# Side-chain replacements in a minibinder for a Rieske protein

The target is a Rieske (2Fe-2S) protein from Pseudomonadota.

Target sequence: MKHDTTKNAETGDVAAPCCRQRRDAVKAVMVATVMMGSGMRTVSAQPDAADAPPQPGDRLVSMDSEGAPVALRVSDIPLTSKPVRAQPFVPAEKMVRDGSRLSRVILMRFDPASLDAETRARSADGVLAYSAVCTHQGCEVSEWDASGGAMFCFCHFSKFDPLKSGEVTAGPAGRRLPWLPLKSDNGELVVAGEFSSTPGVRKS

Starting minibinder: SEEDRIWDEYSSLMRELYFVLKNDNPLDEQIEDFRKRMEALPGWENYEFSFNVMVALYKRGKLTLDGLFELYREVMSQ

Co-folded model of the target and the binder:
């Protein structure tokens, strides 16, 4: 099992490795070689970890707003407009999942009556969520081509249809943009499941 | 991660280039500055064609999103 020492270095000020975030000259102690890398670790996916993918129950917060994170509502997403860039937010921990770009999503809102039944069922009153990370080579998908009805990115102009589960409609992307199921809880956007497939570029 | 930073930087630069070309009538030196900034990043070979297509269409007075989508589709089908 591989250990990530960054986590330990940030959580405690106990006597430990000398690689703290700043020099602690006040308590400079000559320490023999500190052996790291052993010990029992609970290796589990923590739903509140900042680098975890979106989890059921997460809220969503805008990447483009200022100040403290505010959970997005259905009414905050304009109809048929440029995607809203968002990240998962865990209210109990007051934590935004900003540790991995693969957790980023884009939000678009459509009239629920215009959606087919399968698409509507995974929407929050017409708000759809997709991975923000292009399946071609990992650029951000954050643009809307209104005339063609597609989301796209500027790197290689891959286009994805939000009404057809992220189907590729143009450009070099080789697979659909993963969708993220949502639900509405009294008008608040809530993640209702995991991404439909692994976001971003497949390693092969 | 470093990969994440590189991807975000390419995304940002490609988007910025399009809007600068579309709206700002940049000097050749400004376009070359974009190229130098992108060439300094790992993986430039994966973006060079898109960069060159954008600049070429701009210089011919034909830069539109539909033009880019169509040209890229035609080239990729060869």
């Amino acid at each position: 099992m591989k250990h990530d020492t960054t986590k330990n270095a940030e959580t405690g000020d106990v006597a430990a490795p000398c690689c703290r975030q700043r020099r602690d000259a006040v308590k400079a102690v000559m320490v023999a070689t500190v052996m790291m890398g052993s010990g029992m670790r609970t290796v589990s996916a923590q739903p509140d970890a900042a680098d975890a993918p979106p989890q059921p129950g997460d809220r969503l917060v805008s990447m483009d707003s200022e100040g403290a994170p505010v959970a997005l509502r259905v009414s905050d997403i304009p109809l048929t407009s440029k995607p809203v860039r968002a990240q998962p937010f865990v209210p109990a921990e007051k934590m935004v999942r900003d540790g991995s770009r693969l957790s980023r999503v884009i939000l678009m809102r459509f009239d629920p009556a215009s959606l087919d039944a399968e698409t509507r069922a995974r929407s929050a009153d017409g708000v759809l969520a997709y991975s923000a990370v292009c399946t071609h080579q990992g650029c951000e998908v954050s643009e809307w081509d209104a005339s063609g009805g597609a989301m796209f990115c500027f790197c290689h102009f891959s286009k994805f249809d939000p009404l057809k589960s992220g189907e590729v409609t143009a450009g070099p992307a080789g697979r659909r943009l993963p969708w993220l199921p949502l639900k509405s809880d009294n008008g608040e956007l809530v993640v209702a499941g995991e991404f439909s497939s692994t976001p971003g570029v497949r390693k092969s | 991660s470093e990969e994440d930073r590189i991807w975000d930087e390419y995304s940002s630069l490609m988007r910025e280039l399009y809007f600068v070309l579309k709206n700002d009538n940049p000097l050749d030196e400004q376009i070359e500055d974009f190229r130098k900034r992108m060439e300094a990043l790992p993986g430039w070979e994966n973006y060079e064609f898109s960069f060159n297509v954008m600049v070429a269409l701009y210089k011919r007075g034909k830069l539109t999103l539909d033009g880019l989508f169509e040209l890229y589709r035609e080239v990729m089908s060869q």

Every structure and outcome here is a model's prediction, not a laboratory measurement.

## Variant 1: R15S

The model estimates that R15S diminishes binding. In binder helix 1, R15 forms a salt bridge with target E143 and lies against target F154, though it also sits near the target's positive K82. Serine hydrogen-bonds to E143 but gives up the charge pairing and the F154 contact. The binder shifts, and its F19 also leaves F154. These losses probably outweigh any relief from repulsion, and the starting design stays.

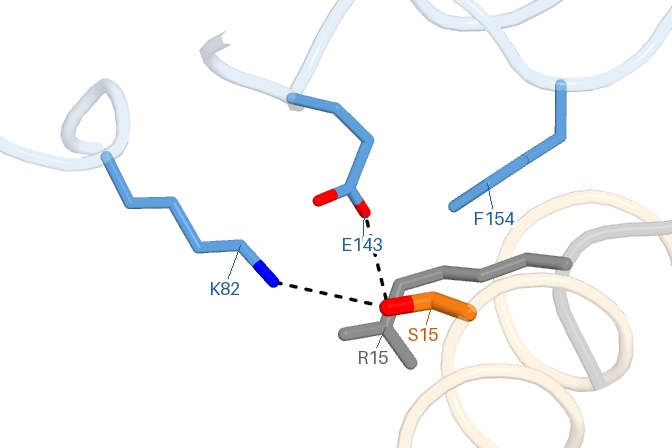
R15S beside target K82, E143 and F154, with the old side chain gray, the new one orange and target residues blue. Here and below, any dashes link polar atoms that lie close in one sampled model; the discussion ignores those that don't recur across predictions.

## Variant 2: R15G

The predicted change in binding for R15G is a large decrease. Glycine only grazes target F154 and offers target E143 nothing. Again the binder moves and its F19 loses F154. Glycine also tends to destabilize helices, which may add to the cost. R15 is kept.

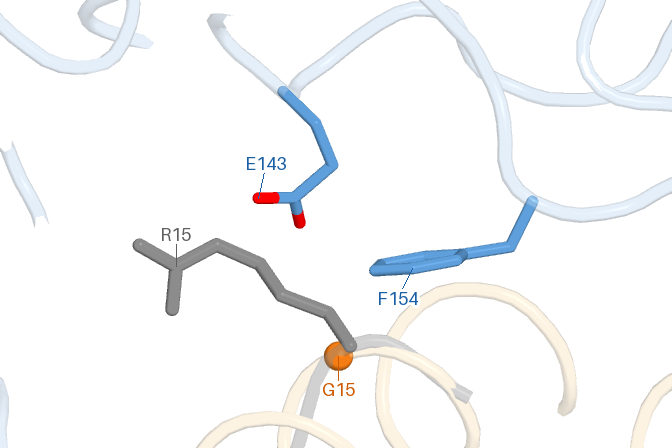
R15G near target E143 and F154, with the old binder overlaid on the new pose.

## Variant 3: Y18M, N46L and L68Q

The expectation is that Y18M, N46L and L68Q together weaken binding. The binder shifts, and its residue 18, in helix 1, trades target F154 for E143. In helix 3, L46 still touches target Q137 but lacks the backbone hydrogen bond to target H156. In helix 4, Q68 sets a polar amide against the ring of target F157. Any of these could be costly, and none is carried forward.

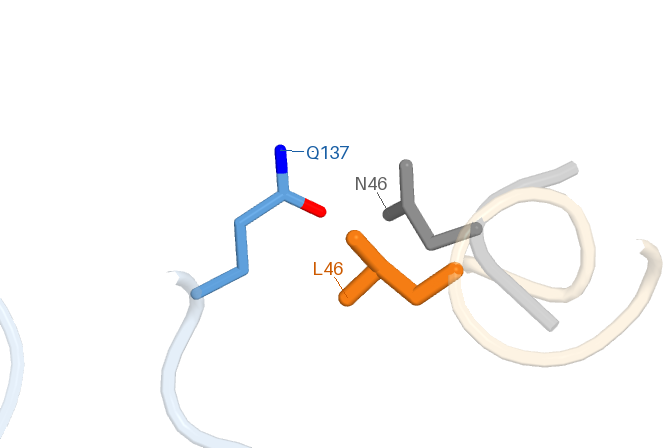
N46L beside target Q137, with the old binder overlaid on the new pose.

## Variant 4: D4T

Carrying D4T, the binder is predicted to bind about as well as the best design so far. Aspartate and threonine both rest against target R101 from the start of helix 1, which suggests that this contact needs no negative charge. D4 stays.

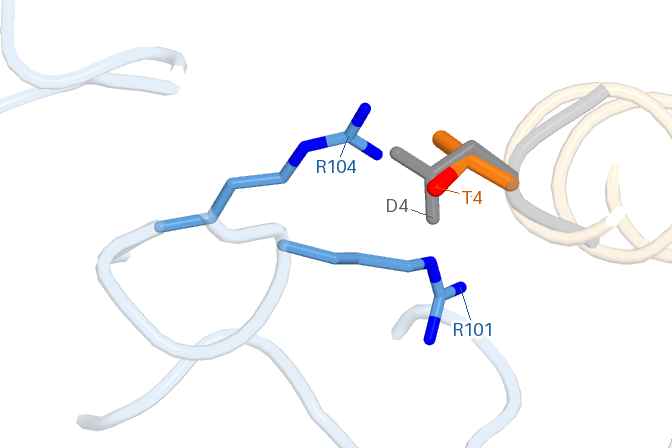
D4T near target R101 and R104, with the old binder overlaid on the new pose.

## Variant 5: F49E

In terms of predicted binding, F49E is a large improvement over the best design so far. Neither side chain at this helix 3 position makes steady contact with the target. Elsewhere, binder S11 settles against target E140, and binder M14 and S50 reach target F157, while binder F69 leaves target D145, F152 and K159.

Swapping a hydrophobic ring for a carboxylate may change how the binder's helices sit, but the contacts do not explain the size of the gain. This variant becomes the best design so far.

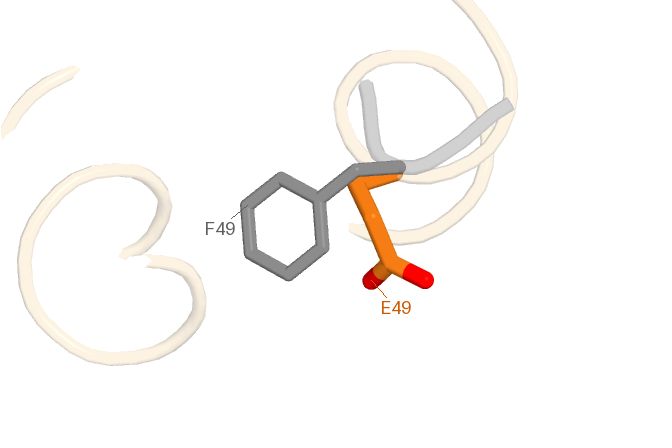
F49E, with no target residue close enough to be drawn.

## Variant 6: Y72F

In the model, the Y72F variant looks like a far worse binder than the best design so far. This helix 4 ring meets target H156 and F157 with or without its hydroxyl. However, binder M14 and V53 lose F157, binder D66 loses its hydrogen bond to target S147, and binder F69 regains its earlier partners. The hydroxyl may help seat the helix, though no direct contact shows how. Y72 is retained.

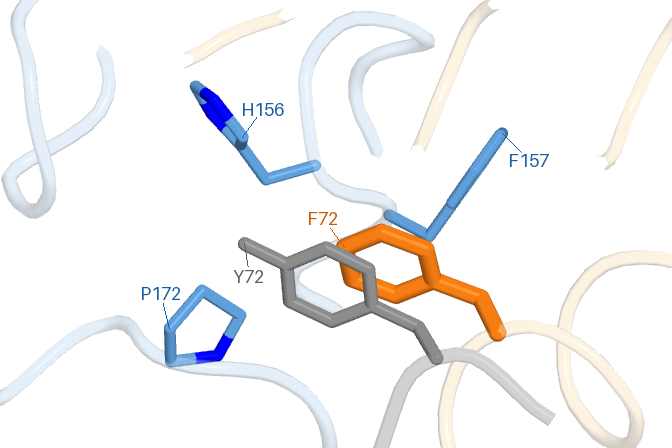
Y72F among target H156, F157 and P172.

## Variant 7: N46T, Y47Q and Y72L

The model estimates that N46T, Y47Q and Y72L together reduce binding. In helix 3, T46 adds a hydrogen bond to target Q137. Q47 bonds to target H156 and the backbone of C155, but loses tyrosine's contact with target C139. L72 keeps target F157 and lets go of H156, and the binder shifts. New hydrogen bonds need not repay lost aromatic packing, since polar groups must shed water to form them. The set is dropped.

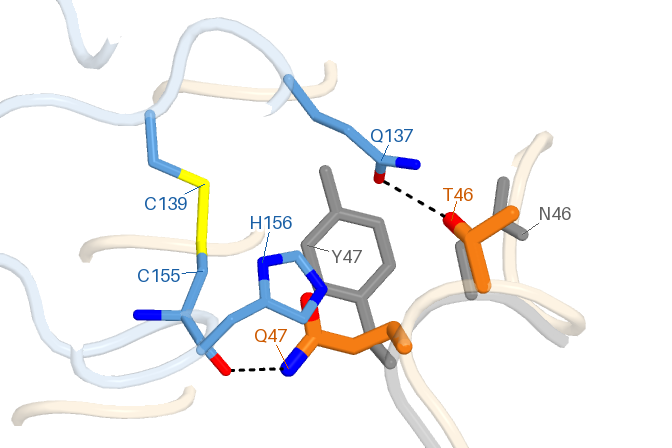
Y47Q and N46T with target Q137, C139, C155 and H156.

## Variant 8: S50V

For S50V, the computed change in binding is a decrease. From helix 3, S50 hydrogen-bonds to the backbone of target C155. Valine preserves the contacts with target H156 and F157 but has no hydroxyl for that bond. The binder moves, and its M14 and V53 come off F157. The hydroxyl probably helps anchor this helix, and S50 stays.

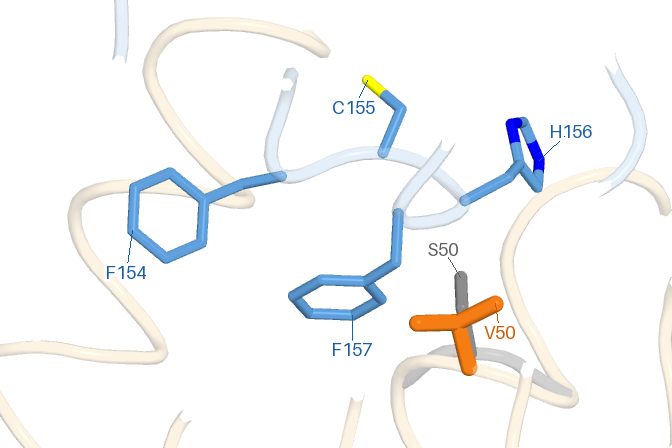
S50V near target F154, C155, H156 and F157, with the old binder overlaid on the new pose.

## Variant 9: Y18R, L65F and Y72R

Together, Y18R, L65F and Y72R are expected to weaken binding greatly. R18 keeps target F154 and forms a salt bridge with E143, but approaches the target's like-charged K82. In helix 4, F65 gains target E143 and W144 while losing F154. R72 adds a hydrogen bond to the backbone of target H156.

The binder shifts, breaking the salt bridge from its D8 to target R101 and the hydrogen bonds from its W7 and S11 to the target backbone. The new contacts seem to come at the expense of existing ones, and the set is not kept.

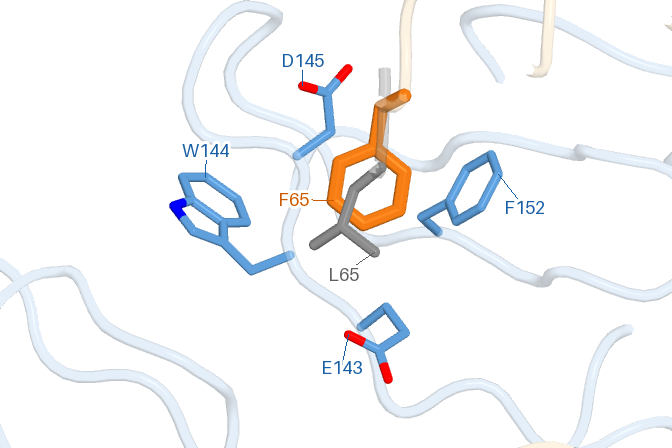
L65F with target E143, W144, D145 and F152, with the old binder overlaid on the new pose.

## Variant 10: F69I

With F69I, predicted binding is about the same as for the best design so far. In helix 4, F69 lies along target F157, A170, G171 and P172. Isoleucine keeps F157 and A170 and exchanges the others for target F152 and K159, while binder D66 loses its bond to target S147. An aromatic ring seems dispensable here, but the replacement is not adopted.

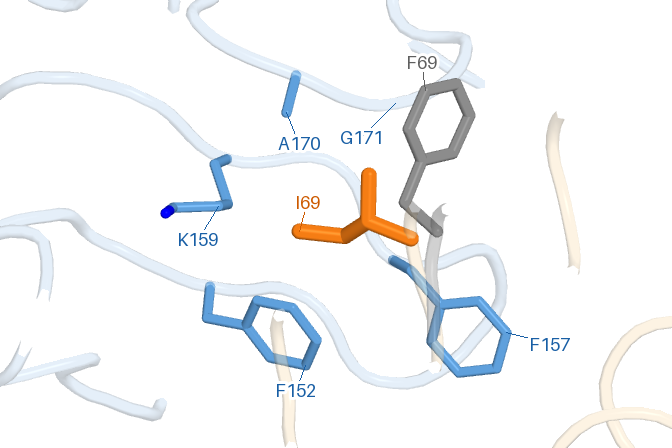
F69I among target F152, F157, K159, A170 and G171, with the old binder overlaid on the new pose.

## Variant 11: R15E, Y18V and Y72F

For modelled binding, combining R15E, Y18V and Y72F is a large step backward. The variant cannot be placed reliably on the target, so its contacts are unknown. In the earlier arrangement, E15 would face the negative target E143, and V18 would offer target F154 less surface. Y72F is already costly alone. None is carried forward.

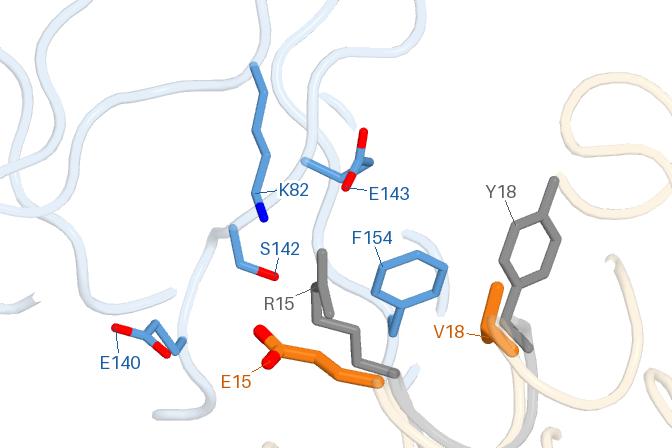
R15E and Y18V overlaid on the earlier design's pose, near target K82, E140, S142, E143 and F154.

## Variant 12: Y18F

The Y18F variant looks, by prediction, like a worse binder than the best design so far. Both rings touch target F154, so the local contact does not explain the loss. Farther away, binder S11 stops nestling against target E140, and binder M14 and V53 lose target F157, suggesting an indirect effect. Y18 stays.

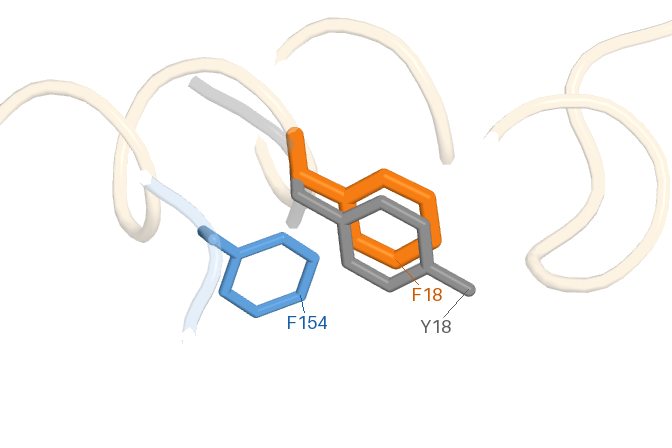
Y18F beside target F154.

## Variant 13: W7I, R15S and F69V

The model estimates that W7I, R15S and F69V together boost binding. In helix 1, I7 keeps target G138 and gains C139, giving up tryptophan's contact with target R101 and its bond to the Q137 backbone. S15 touches target F154, with neither the E143 salt bridge nor the K82 repulsion. V69 keeps target A170 and trades F157, G171 and P172 for K159.

All three side chains are smaller, which may ease the fit, but none can be credited individually. R15S is unfavorable alone in the starting design, so either its effect depends on context or the other replacements cover its cost. This variant becomes the best design so far.

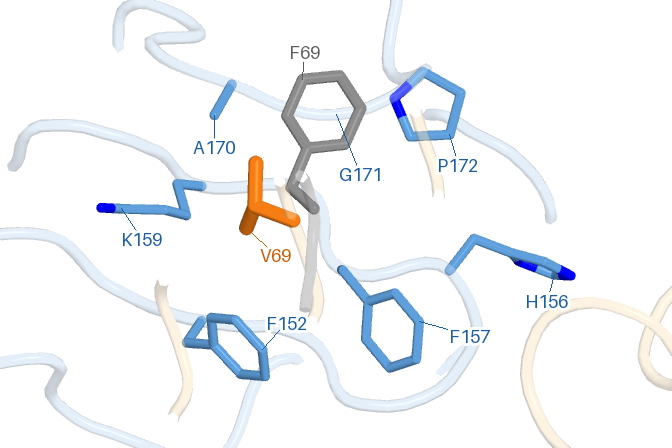
F69V with nearby target residues, including F157, K159, A170 and P172.

## Variant 14: S11I, M14K and S15V

The predicted change in binding for S11I, M14K and S15V is essentially none. I11 exchanges a hydrogen bond to the target E140 backbone for packing against target C139, E140, F154 and C155. K14 loses target F157 but bonds to the backbones of F154 and C155, and V15 adds contact with target E143. Gains and losses along helix 1 may cancel, and the set is not adopted.

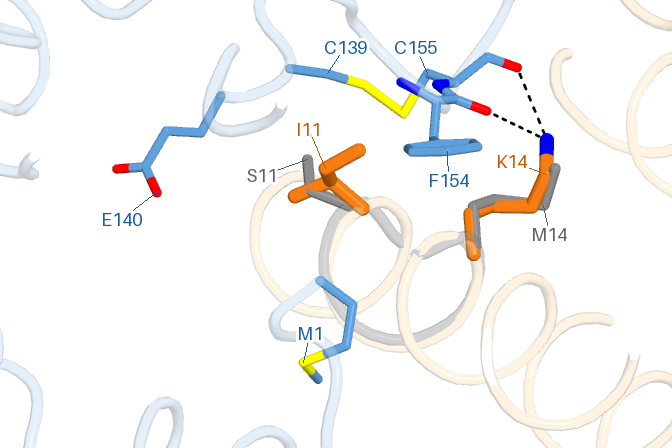
S11I and M14K near target C139, E140, F154 and C155, with the old binder overlaid on the new pose.

## Variant 15: L68W

The expectation is that L68W sharply weakens binding. Tryptophan keeps leucine's contact with target F157 and extends to G171. Yet binder M14, V69 and Y72 lose target F157, K159 and H156, respectively. The bulky ring probably crowds its neighbors out of position, and L68 is kept.

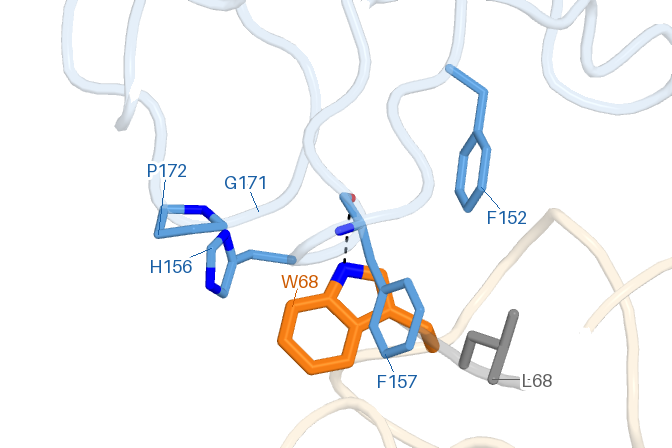
L68W among target F152, H156, F157, G171 and P172.

## Variant 16: S50T, M54L and L68M

Carrying S50T, M54L and L68M, the binder is predicted to be on a par with the best design so far. Unlike valine, T50 has a hydroxyl and keeps the bond to the target C155 backbone. In helix 3, L54 only brushes target F157, where methionine makes fuller contact. M68 keeps F157 and adds target F152 and F154. These conservative replacements seem tolerated as a group, but are not carried forward.

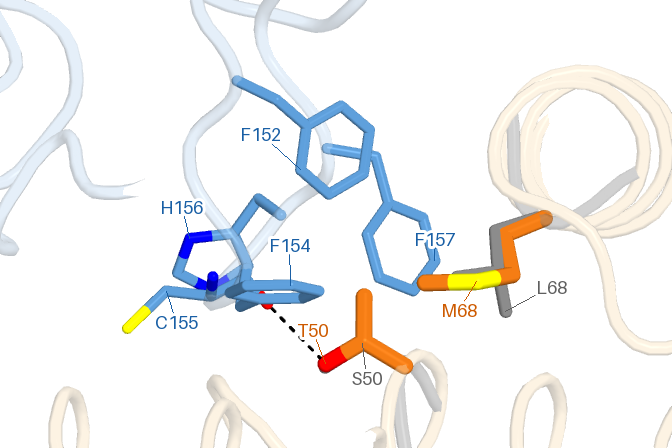
S50T and L68M near target F152, F154, C155, H156 and F157, with the old binder overlaid on the new pose.

## Variant 17: L68K

In terms of computed binding, L68K is a large step backward from the best design so far. No dependable arrangement of the complex emerges, so there are no new contacts to inspect. Leucine sits against target F157, and burying a charge in that nonpolar spot is plausibly expensive. L68 stays.

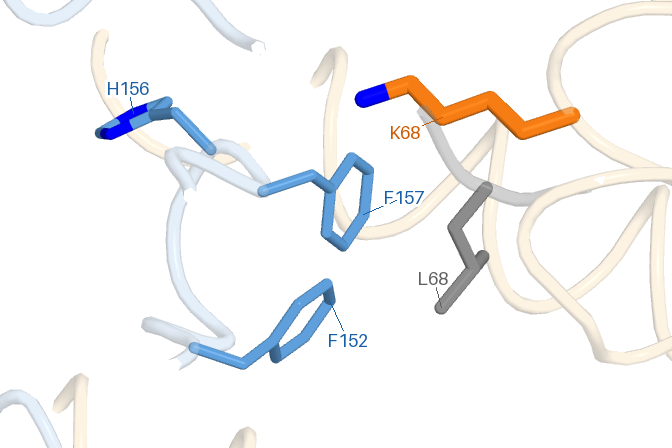
L68K overlaid on the earlier design's pose, near target F152, H156 and F157.

## The best design overall

Variant 13 is the best overall, carrying W7I, R15S, F49E and F69V. It is predicted to bind far better than the starting design, and its interface is modelled with confidence.

Final sequence: SEEDRIIDEYSSLMSELYFVLKNDNPLDEQIEDFRKRMEALPGWENYEESFNVMVALYKRGKLTLDGLVELYREVMSQ

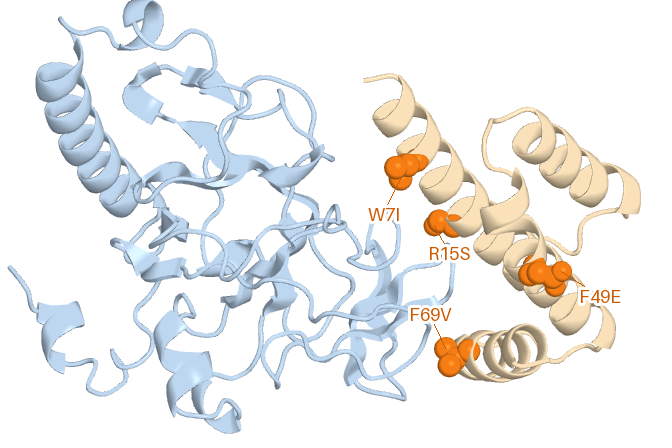
The whole final complex, with the target pale blue, the binder pale orange and side chains that differ from the start as orange spheres.

## What this target wants from a binder

The predictions favor a mostly nonpolar surface around target F154, C155, H156 and F157. Binder M14, Y18, F19 and L65 cover F154, while binder M14, V53, M54, L68 and Y72 gather around F157, and binder Y47 meets target C139, C155 and H156. Position 68 appears to need a medium-sized hydrophobic side chain. Tyrosine is favored over phenylalanine at 18 and especially at 72.

Polar contacts complete the interface. A small hydroxyl-bearing side chain at binder position 50 is favored for reaching the target C155 backbone. The best design also keeps binder D8 paired with target R101 and R104, binder D66 with target K159, and hydrogen bonds from binder S11 and N46 to target E140 and H156, though no variant tests these alone. Away from direct contact, glutamate is strongly favored over phenylalanine at binder position 49, and the smaller I7, S15 and V69 are favored as a set.

On the binder, the predictions argue against glycine at 15, valine at 50, and tryptophan or lysine at 68. They also caution against adding hydrogen bonds or salt bridges at the expense of contacts that already seat the helices.